# Reading a binder against a RelE/ParE family toxin, one mutation at a time

What does the binder cover? It lies across a face of the target built from two helices and the edge of a strand, close to the start of the chain. The target is a type II toxin-antitoxin system RelE/ParE family toxin from Flavobacterium sp. The binder is a minibinder of 63 residues. Its shapes and its binding alike are computed, not measured, and the predictions could be wrong.

Target sequence: MRKVNFSETAVKNLEDIKFYLISKWAERIYENFKNKLKENINLIATNPEAFPKSDKNIFKCVLIKQITIFYRFNSTEIQILSLFDTRQNPLKINKIK

Starting binder sequence: PEEIKRYFKAVAATGSKKKAKEGMAMLNRMRDEAYDAGDEEMFKFLNDLIFDFLMDTLHLLNQ

Here is the predicted structure of the unmutated complex.
């Protein structure tokens, strides 16, 4: 199992997702999202090679239909690079941006 | 482990950016120490706690 760290971009993505889910849906929906995210982060930390590559040295884990986790790893750590969510802001998906 | 959880929950509840940054740094050191000691159970616990602490402090750490 590798240690898991979040980039500044990933932290910003998470805050935006939290705000979106609570404001458009409910706090219960956000709690469910947190639990699902935690489960997938632990899967990544245990076997980071199990998920598909997105680009050179970047891997992706689809959390739900519209949210994907992008990460890289080495022998000792996982770095969560970003979380992409098409529901929150269409401009964020441009190539996806 | 339960006392550690309680402590960091309280740190997150303060709403202090300074305390949140110090708390995250402390958690990272504890995780590194558990790894160096070969304490796999504590390492897994701290990975989970770091996640929970991050999620509780997003607005503080993102500034």
């Amino acid at each position: 199992m590798r240690k898991v760290n979040f980039s500044e971009t990933a932290v910003k993505n998470l805050e935006d997702i939290k705000f979106y889910l609570i404001s458009k849906w409910a706090e219960r929906i956000y709690e469910n999202f947190k639990n699902k995210l935690k489960e997938n982060i632990n899967l990544i930390a245990t076997n980071p090679e199990a998920f598909p590559k997105s680009d050179k040295n970047i891997f992706k884990c689809v959390l739900i239909k519209q949210i994907t986790i992008f990460y890289r790893f080495n022998s000792t750590e996982i770095q969560i690079l970003s979380l992409f969510d098409t529901r929150q802001n269409p401009l964020k998906i441009n190539k996806i941006k | 482990p339960e006392e550690i959880k309680r402590y960091f929950k309280a740190v997150a509840a303060t709403g202090s950016k300074k305390k949140a940054k110090e708390g995250m740094a402390m958690l990272n050191r504890m995780r590194d120490e558990a790894y160096d000691a070969g304490d796999e159970e504590m390492f897994k616990f701290l990975n989970d706690l770091i996640f929970d602490f991050l999620m509780d402090t997003l607005h503080l750490l993102n500034q």

What does that face offer? The target's M1, R2 and K3 sit at one end, next to the strand residues V4, N5 and F6. Beyond them lies a greasy stretch with V11, L14 and L37, edged by charged residues: E15, K18, K34 and K38. The binder meets all this mostly with its helix 3, helped by R31 and D32 on helix 2. Each mutant below is compared with the current lead, which is the starting design at first and changes only when a mutant replaces it.

## M55K

Should M55K be avoided? M55 sits on the binder's helix 3, where its side chain rests against the target's L14, Y30 and K34. Yes, predicted binding drops sharply, and the starting design remains the current lead. The model finds no pose for K55 that can be trusted, so its new contacts are unknown. A likely reason is charge: lysine brings a positive charge to a spot that already has the target's K34 beside it.

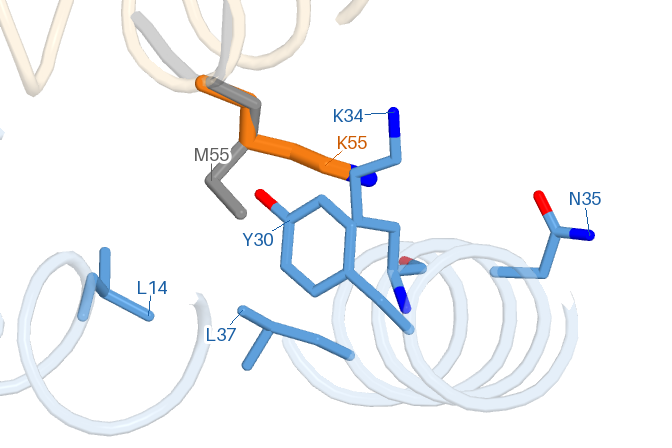
Close-up of M55K near the target's L14, Y30 and K34, with the old side chain gray, the new one orange and the target blue, the mutant laid onto the earlier design's pose. Each close-up shows one of several predicted models, with close polar atoms joined by dashes; the discussion ignores those that don't recur across predictions.

## E2K and H59K

What does the pair E2K and H59K do to binding? E2, on the binder's helix 1, has no steady contact with the target. H59, near the end of helix 3, only grazes the target's E15. Together the mutations strengthen predicted binding, and this double mutant becomes the current lead. K2 still touches nothing steadily and K59 still only grazes E15, while the binder's F51 now also packs against K34. A positive lysine near a negative glutamate may help, but the two mutations aren't tested apart.

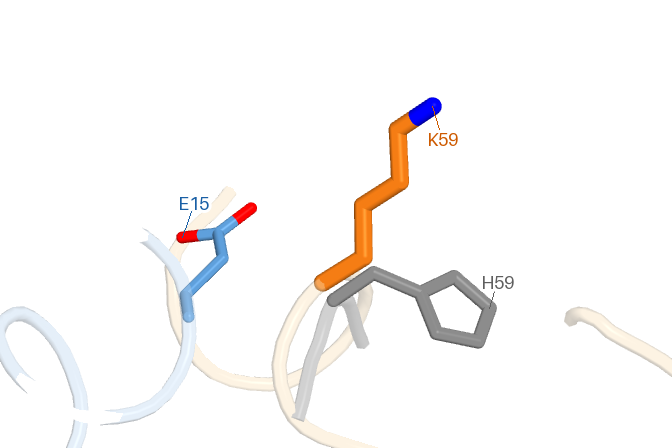
Close-up of H59K beside the target's E15.

## Y35F, F51Y and L58P

If we swap in the Y35F, F51Y, L58P variant, does the binder hold onto the target any differently? Y35 on helix 2 just brushes the target's T76. On helix 3, F51 packs against F6, K34, L37 and K38, and L58 against V11, L14, E15 and K18. Yes, it is predicted to lose hold, and the current lead stays.

F35 now brushes M1. Y51 keeps much of its packing, reaches I41 and adds hydrogen bonds to the backbone of K34 and K38. P58 no longer reaches V11, and the binder's N62 loses its contacts there too. The smaller proline may leave that spot underfilled, though no single mutation can be blamed.

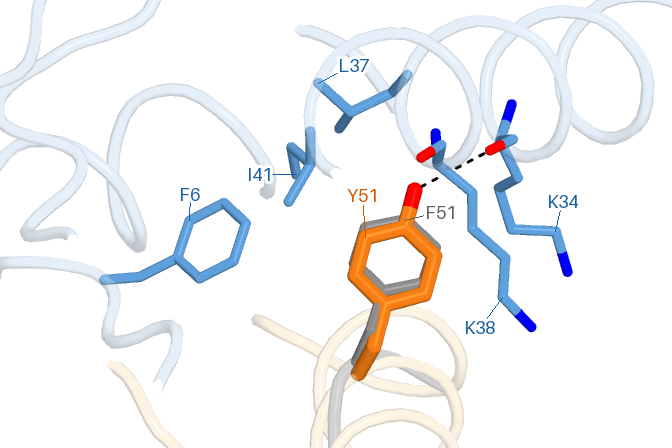
Close-up of F51Y among the target's F6, K34, L37, K38 and I41.

## L58G

I'm planning to introduce L58G. What happens to binding? L58 is the helix 3 leucine that packs against the target's V11, L14, E15 and K18. Predicted binding decreases, and the current lead stays. G58 only skims V11 and E15, and the neighboring N62 loses its hydrogen bonds to the backbone of V11 and to E15. Size is the likely cause: glycine has no side chain to fill the space leucine occupies. The F51 contact gained with I41 doesn't appear to make up for it.

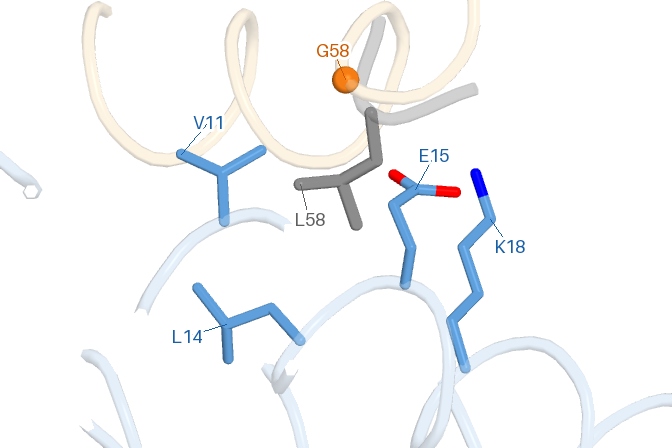
Close-up of L58G near the target's V11, L14, E15 and K18.

## R31L and D32M

Should R31L and D32M be avoided together? Both residues sit on the binder's helix 2. R31 packs on the target's K3 and makes hydrogen bonds to N5 and to the backbone of V4, while D32 forms a salt bridge with K3. Yes, predicted binding drops by a large margin, and the current lead stays.

L31 keeps only the packing on K3, and M32 hardly meets it. The binder's N28 picks up a hydrogen bond to K3, but N47 loses one to the backbone of V4. Two greasy side chains probably can't replace the lost polar and charged contacts, though the pair doesn't show which loss matters more.

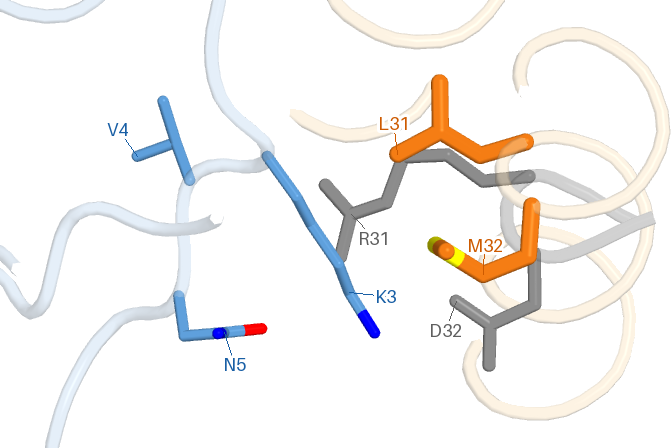
Close-up of R31L and D32M beside the target's K3, V4 and N5.

## L58Q

What does L58Q do to binding? In the current lead, L58 packs against the target's V11, L14, E15 and K18. The mutation weakens predicted binding severely, so the current lead stays. Q58 still packs on V11 and E15 and even gains a hydrogen bond to E15, but it gives up L14 and K18. N62 also loses its hydrogen bond to the backbone of V11. Glutamine's polar end is probably a poor match for the greasy part of this site, and one new hydrogen bond doesn't seem to repay the cost.

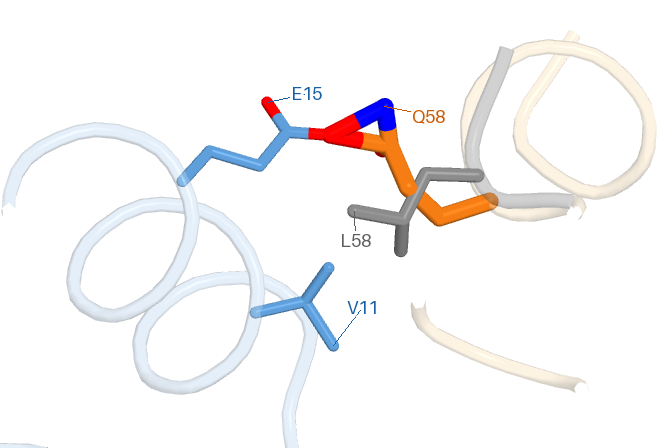
Close-up of L58Q near the target's V11 and E15, with the old binder laid onto the new pose.

## R31Y

If we swap in the R31Y variant, does the binder hold onto the target any differently? R31 packs on the target's K3 and has hydrogen bonds to N5 and to the backbone of V4. Yes, it is predicted to lose much of its hold, and the current lead stays. Y31 still packs on K3 but makes neither hydrogen bond. Nearby, the binder's F43 lets go of R2 and K3, and K44 lets go of M1, although N47 gains contacts with M1 and N42. Tyrosine's ring covers K3, but that likely can't stand in for arginine's polar contacts.

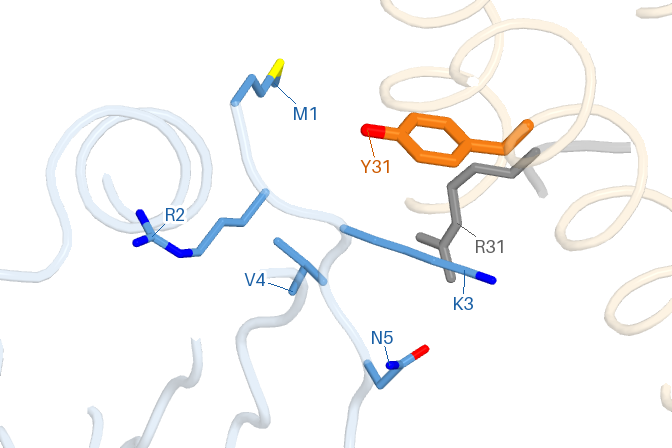
Close-up of R31Y among the target's M1, R2, K3, V4 and N5.

## F43M, F51H and D56N

I'm planning to introduce F43M, F51H and D56N. What happens to binding? All three positions are on helix 3. F43 packs on the target's M1, R2 and K3, F51 on F6, K34, L37 and K38, and D56 only grazes K18. Predicted binding decreases greatly, and the current lead stays. The model doesn't settle on a reliable pose, so the new contacts can't be read. Replacing two large aromatic phenylalanines, one of them with the more polar histidine, may cost greasy contact, but the mutations aren't separated.

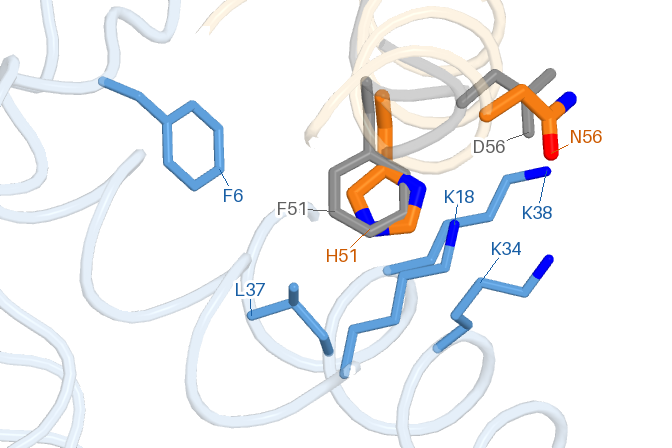
Close-up of F51H and D56N near the target's F6, K18, K34, L37 and K38.

## M55I

Should M55I be avoided? M55 now packs on the target's L14, Y30 and K34, and its backbone hydrogen-bonds to K18. Yes, predicted binding drops, and the current lead stays. I55 packs only on K34, F51 loses its own contact with K34, and L58 loses E15 and K18. Isoleucine is greasy too, but its side chain is shorter, which probably explains why it no longer reaches L14 and Y30.

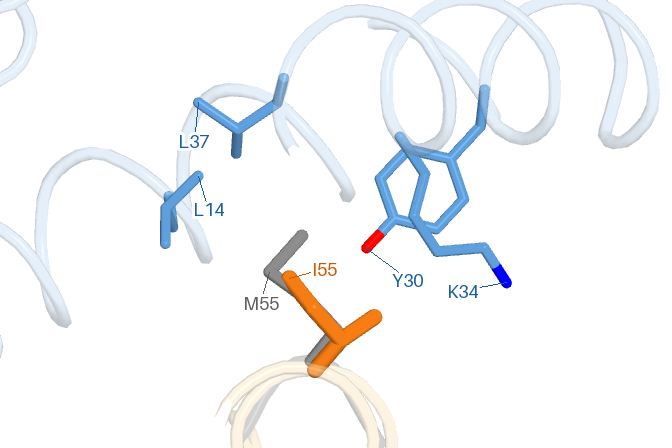
Close-up of M55I near the target's L14, Y30, K34 and L37.

## N28D

What does N28D do to binding? N28, on the binder's helix 2, just brushes the target's N5. The mutation strengthens predicted binding, and the N28D mutant becomes the current lead. D28 touches N5 as lightly as before, and the only gain listed is F51 packing on I41. The contacts don't really explain the improvement. A negative charge near this positively charged end of the target could help, but that is a guess.

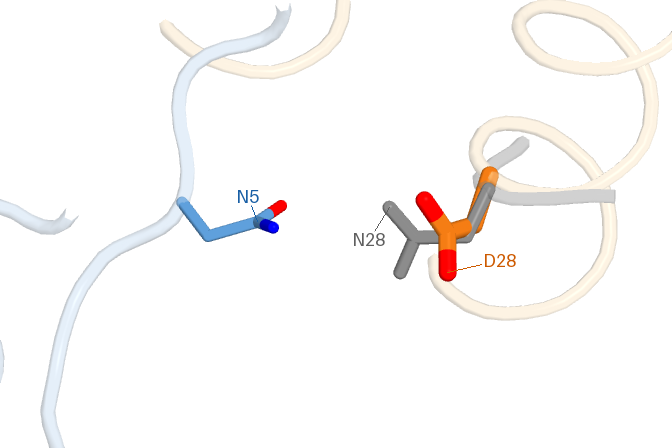
Close-up of N28D beside the target's N5.

## I4L

If we swap in the I4L variant, does the binder hold onto the target any differently? I4 is on helix 1, with no steady contact to the target. Not really; predicted binding is about the same, and the current lead stays. L4 doesn't touch the target either. Swapping one greasy residue for another of the same size, away from the interface, plausibly changes little.

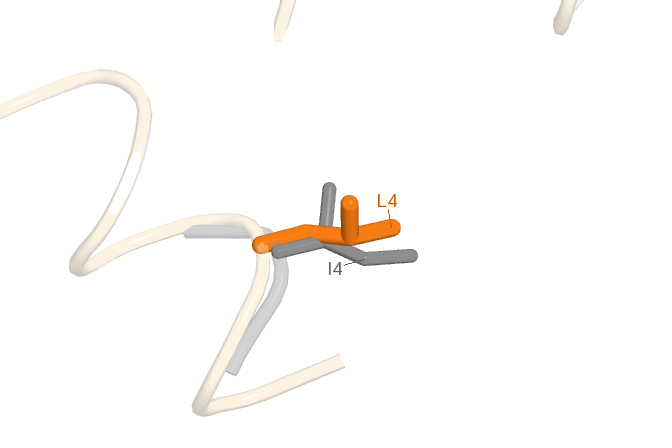
Close-up of I4L, with no target residue close enough to be drawn.

## D28F

I'm planning to introduce D28F. What happens to binding? D28, part of the current lead, lightly touches the target's N5. Predicted binding stays about where it is, so the current lead is kept. F28 also only brushes N5. The binder's Y35 gains packing on K3, while N47 loses its hydrogen bond to the backbone of V4 and F51 loses F6. These gains and losses may offset each other. The result also suggests that a negative charge at position 28 isn't essential.

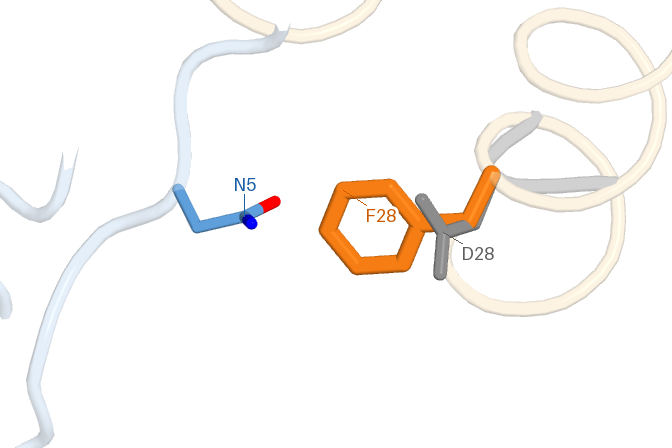
Close-up of D28F beside the target's N5.

## N47Q

Should N47Q be avoided? N47 sits on helix 3, and its side chain hydrogen-bonds to the backbone of the target's R2 and V4. No, it boosts predicted binding, and the N47Q mutant becomes the current lead. Q47 keeps both hydrogen bonds and adds packing on K3 and V4, while F51 gives up I41. Glutamine carries the same polar group as asparagine on a longer side chain, so the extra length is the likely benefit.

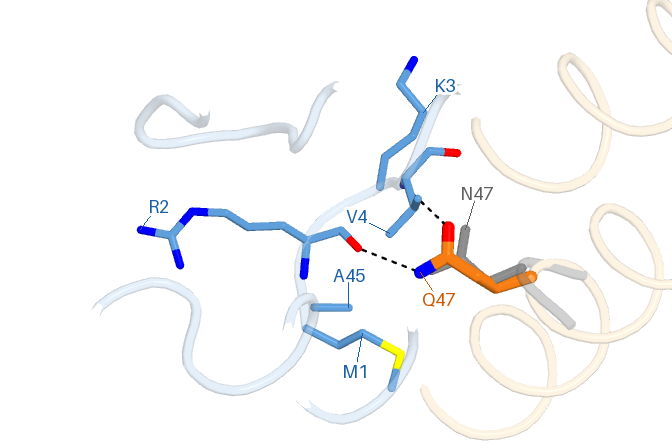
Close-up of N47Q among the target's M1, R2, K3, V4 and A45.

## K44L, Q47I and F51L

What does the trio K44L, Q47I and F51L do to binding? On helix 3, K44 packs on the target's M1. Q47 packs on K3 and V4 and hydrogen-bonds to the backbone of R2 and V4, and F51 packs on F6, K34, L37 and K38. The trio weakens predicted binding severely, and the current lead stays. There is no dependable pose to read contacts from. Isoleucine can't make glutamine's side-chain hydrogen bonds, which may be part of the loss, but the trio can't show how much each mutation contributes.

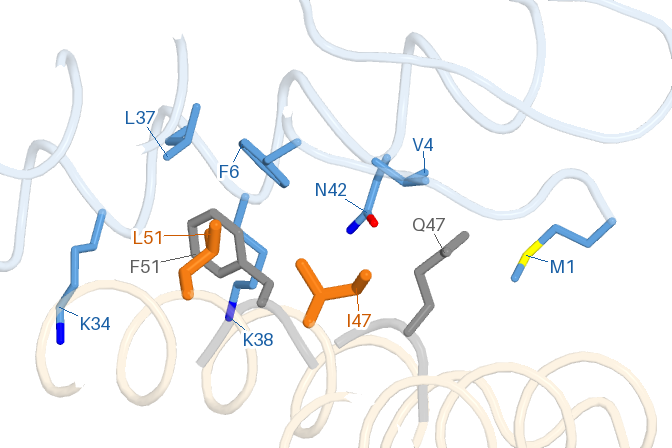
Close-up of Q47I and F51L near target residues including M1, V4, F6, K34, L37, K38 and N42.

## T14S

If we swap in the T14S variant, does the binder hold onto the target any differently? T14 is on helix 1 and has no steady contact with the target. Not really; the prediction is about the same, and the current lead stays. S14 makes no steady contact either. It is a small, polar swap away from the interface, so a flat result is unsurprising.

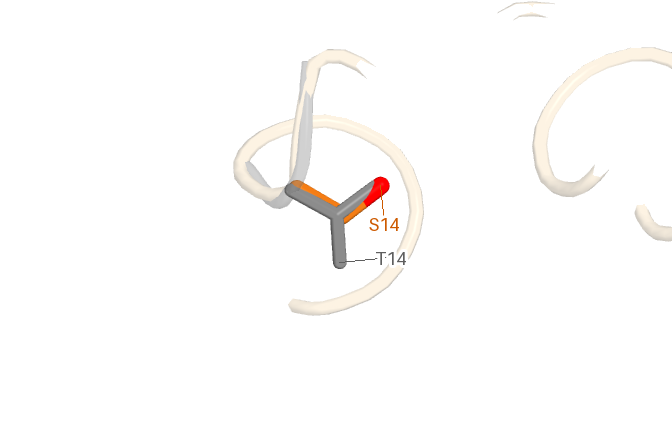
Close-up of T14S, with no target residue close enough to be drawn.

## P1D, Y7F and I50Q

I'm planning to introduce P1D, Y7F and I50Q. What happens to binding? P1 is in the loop at the binder's start, Y7 is on helix 1 and I50 is on helix 3. None has a steady contact with the target. Predicted binding increases, and this triple mutant becomes the current lead. D1 and F7 still touch nothing steadily, while Q50 now grazes V4 and N5. Such light contact doesn't explain the gain, and the credit can't be divided among the three.

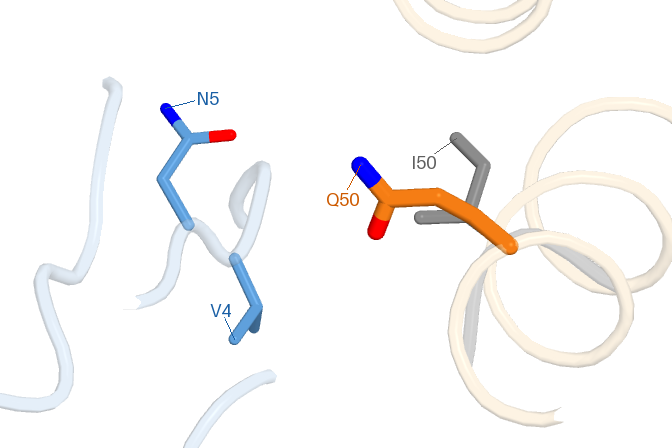
Close-up of I50Q near the target's V4 and N5.

## Q47M, L54H and L58M

Should Q47M, L54H and L58M be avoided together? All three are on helix 3. Q47 packs on the target's K3 and V4 and hydrogen-bonds to the backbone of R2 and V4. L54 packs on F6 and V11, and L58 on V11, L14, E15 and K18. Yes, predicted binding drops steeply, and the current lead stays. The model gives no pose worth trusting. Polar histidine probably sits badly against F6 and V11, and methionine can't replace glutamine's hydrogen bonds, but the shares are unknown.

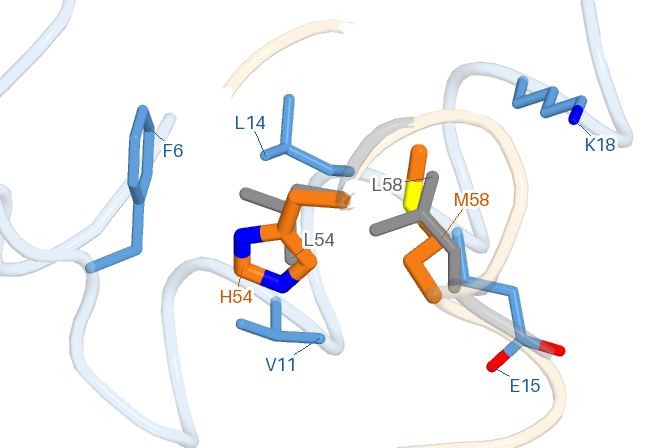
Close-up of L54H and L58M near the target's F6, V11, L14, E15 and K18, with the mutant laid onto the earlier design's pose.

## K5E and R31W

What does the pair K5E and R31W do to binding? K5, on helix 1, has no steady contact with the target. R31 packs on K3 despite their like charges, and hydrogen-bonds to N5 and to the backbone of V4. The pair weakens predicted binding severely, and the current lead stays. E5 still touches nothing steadily. W31 packs on K3 and V4 but makes neither hydrogen bond, Q47 loses its hydrogen bonds to the backbone of R2 and V4, and K44 loses M1. The large ring likely can't replace arginine's polar contacts, though K5E isn't ruled out as a contributor.

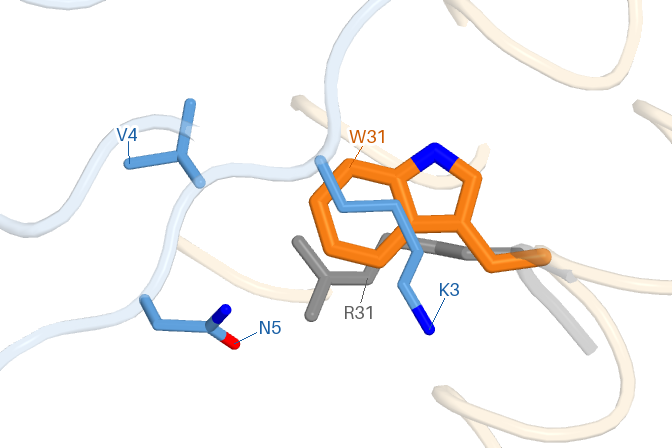
Close-up of R31W beside the target's K3, V4 and N5.

## Which design comes out on top?

The last current lead is the overall best. It carries P1D, E2K, Y7F, N28D, N47Q, I50Q and H59K, and its predicted binding is far better than the starting design's.

Final binder sequence: DKEIKRFFKAVAATGSKKKAKEGMAMLDRMRDEAYDAGDEEMFKFLQDLQFDFLMDTLKLLNQ

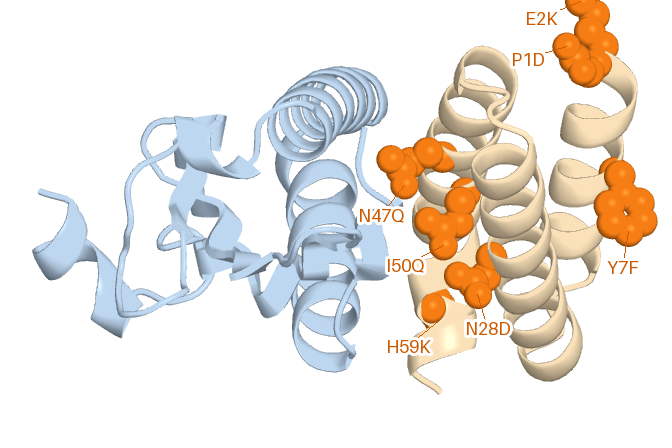
The whole final complex, with the target pale blue, the binder pale orange and the side chains that differ from the start shown as orange spheres.

## What does this target want from a binder?

At the end with M1 to N5, the predictions favor polar reach. Position 31 wants arginine: tyrosine alone costs a great deal, and leucine and tryptophan fail in company. Position 47 favors glutamine, long enough to pack on K3 and V4 while hydrogen-bonding to the target's backbone. D32 pairs with K3 and looks worth keeping, though it is never tested alone. At position 28, aspartate improves on asparagine, yet phenylalanine does as well as aspartate.

Along the greasy stretch, the predictions favor side chains that fill space. Position 58 wants leucine, since glycine and glutamine each hurt on their own. Position 55 wants methionine, since isoleucine weakens binding and lysine does so badly. F43, F51 and L54 make broad contacts and are sensible to keep, but their replacements are tested only in groups.

What should be avoided? Mainly a positive charge at 55, a polar or missing side chain at 58, and the loss of arginine at 31. Away from the interface, I4L and T14S change little, while some mutations with little or no contact arrive in groups that help, for reasons the contacts leave open.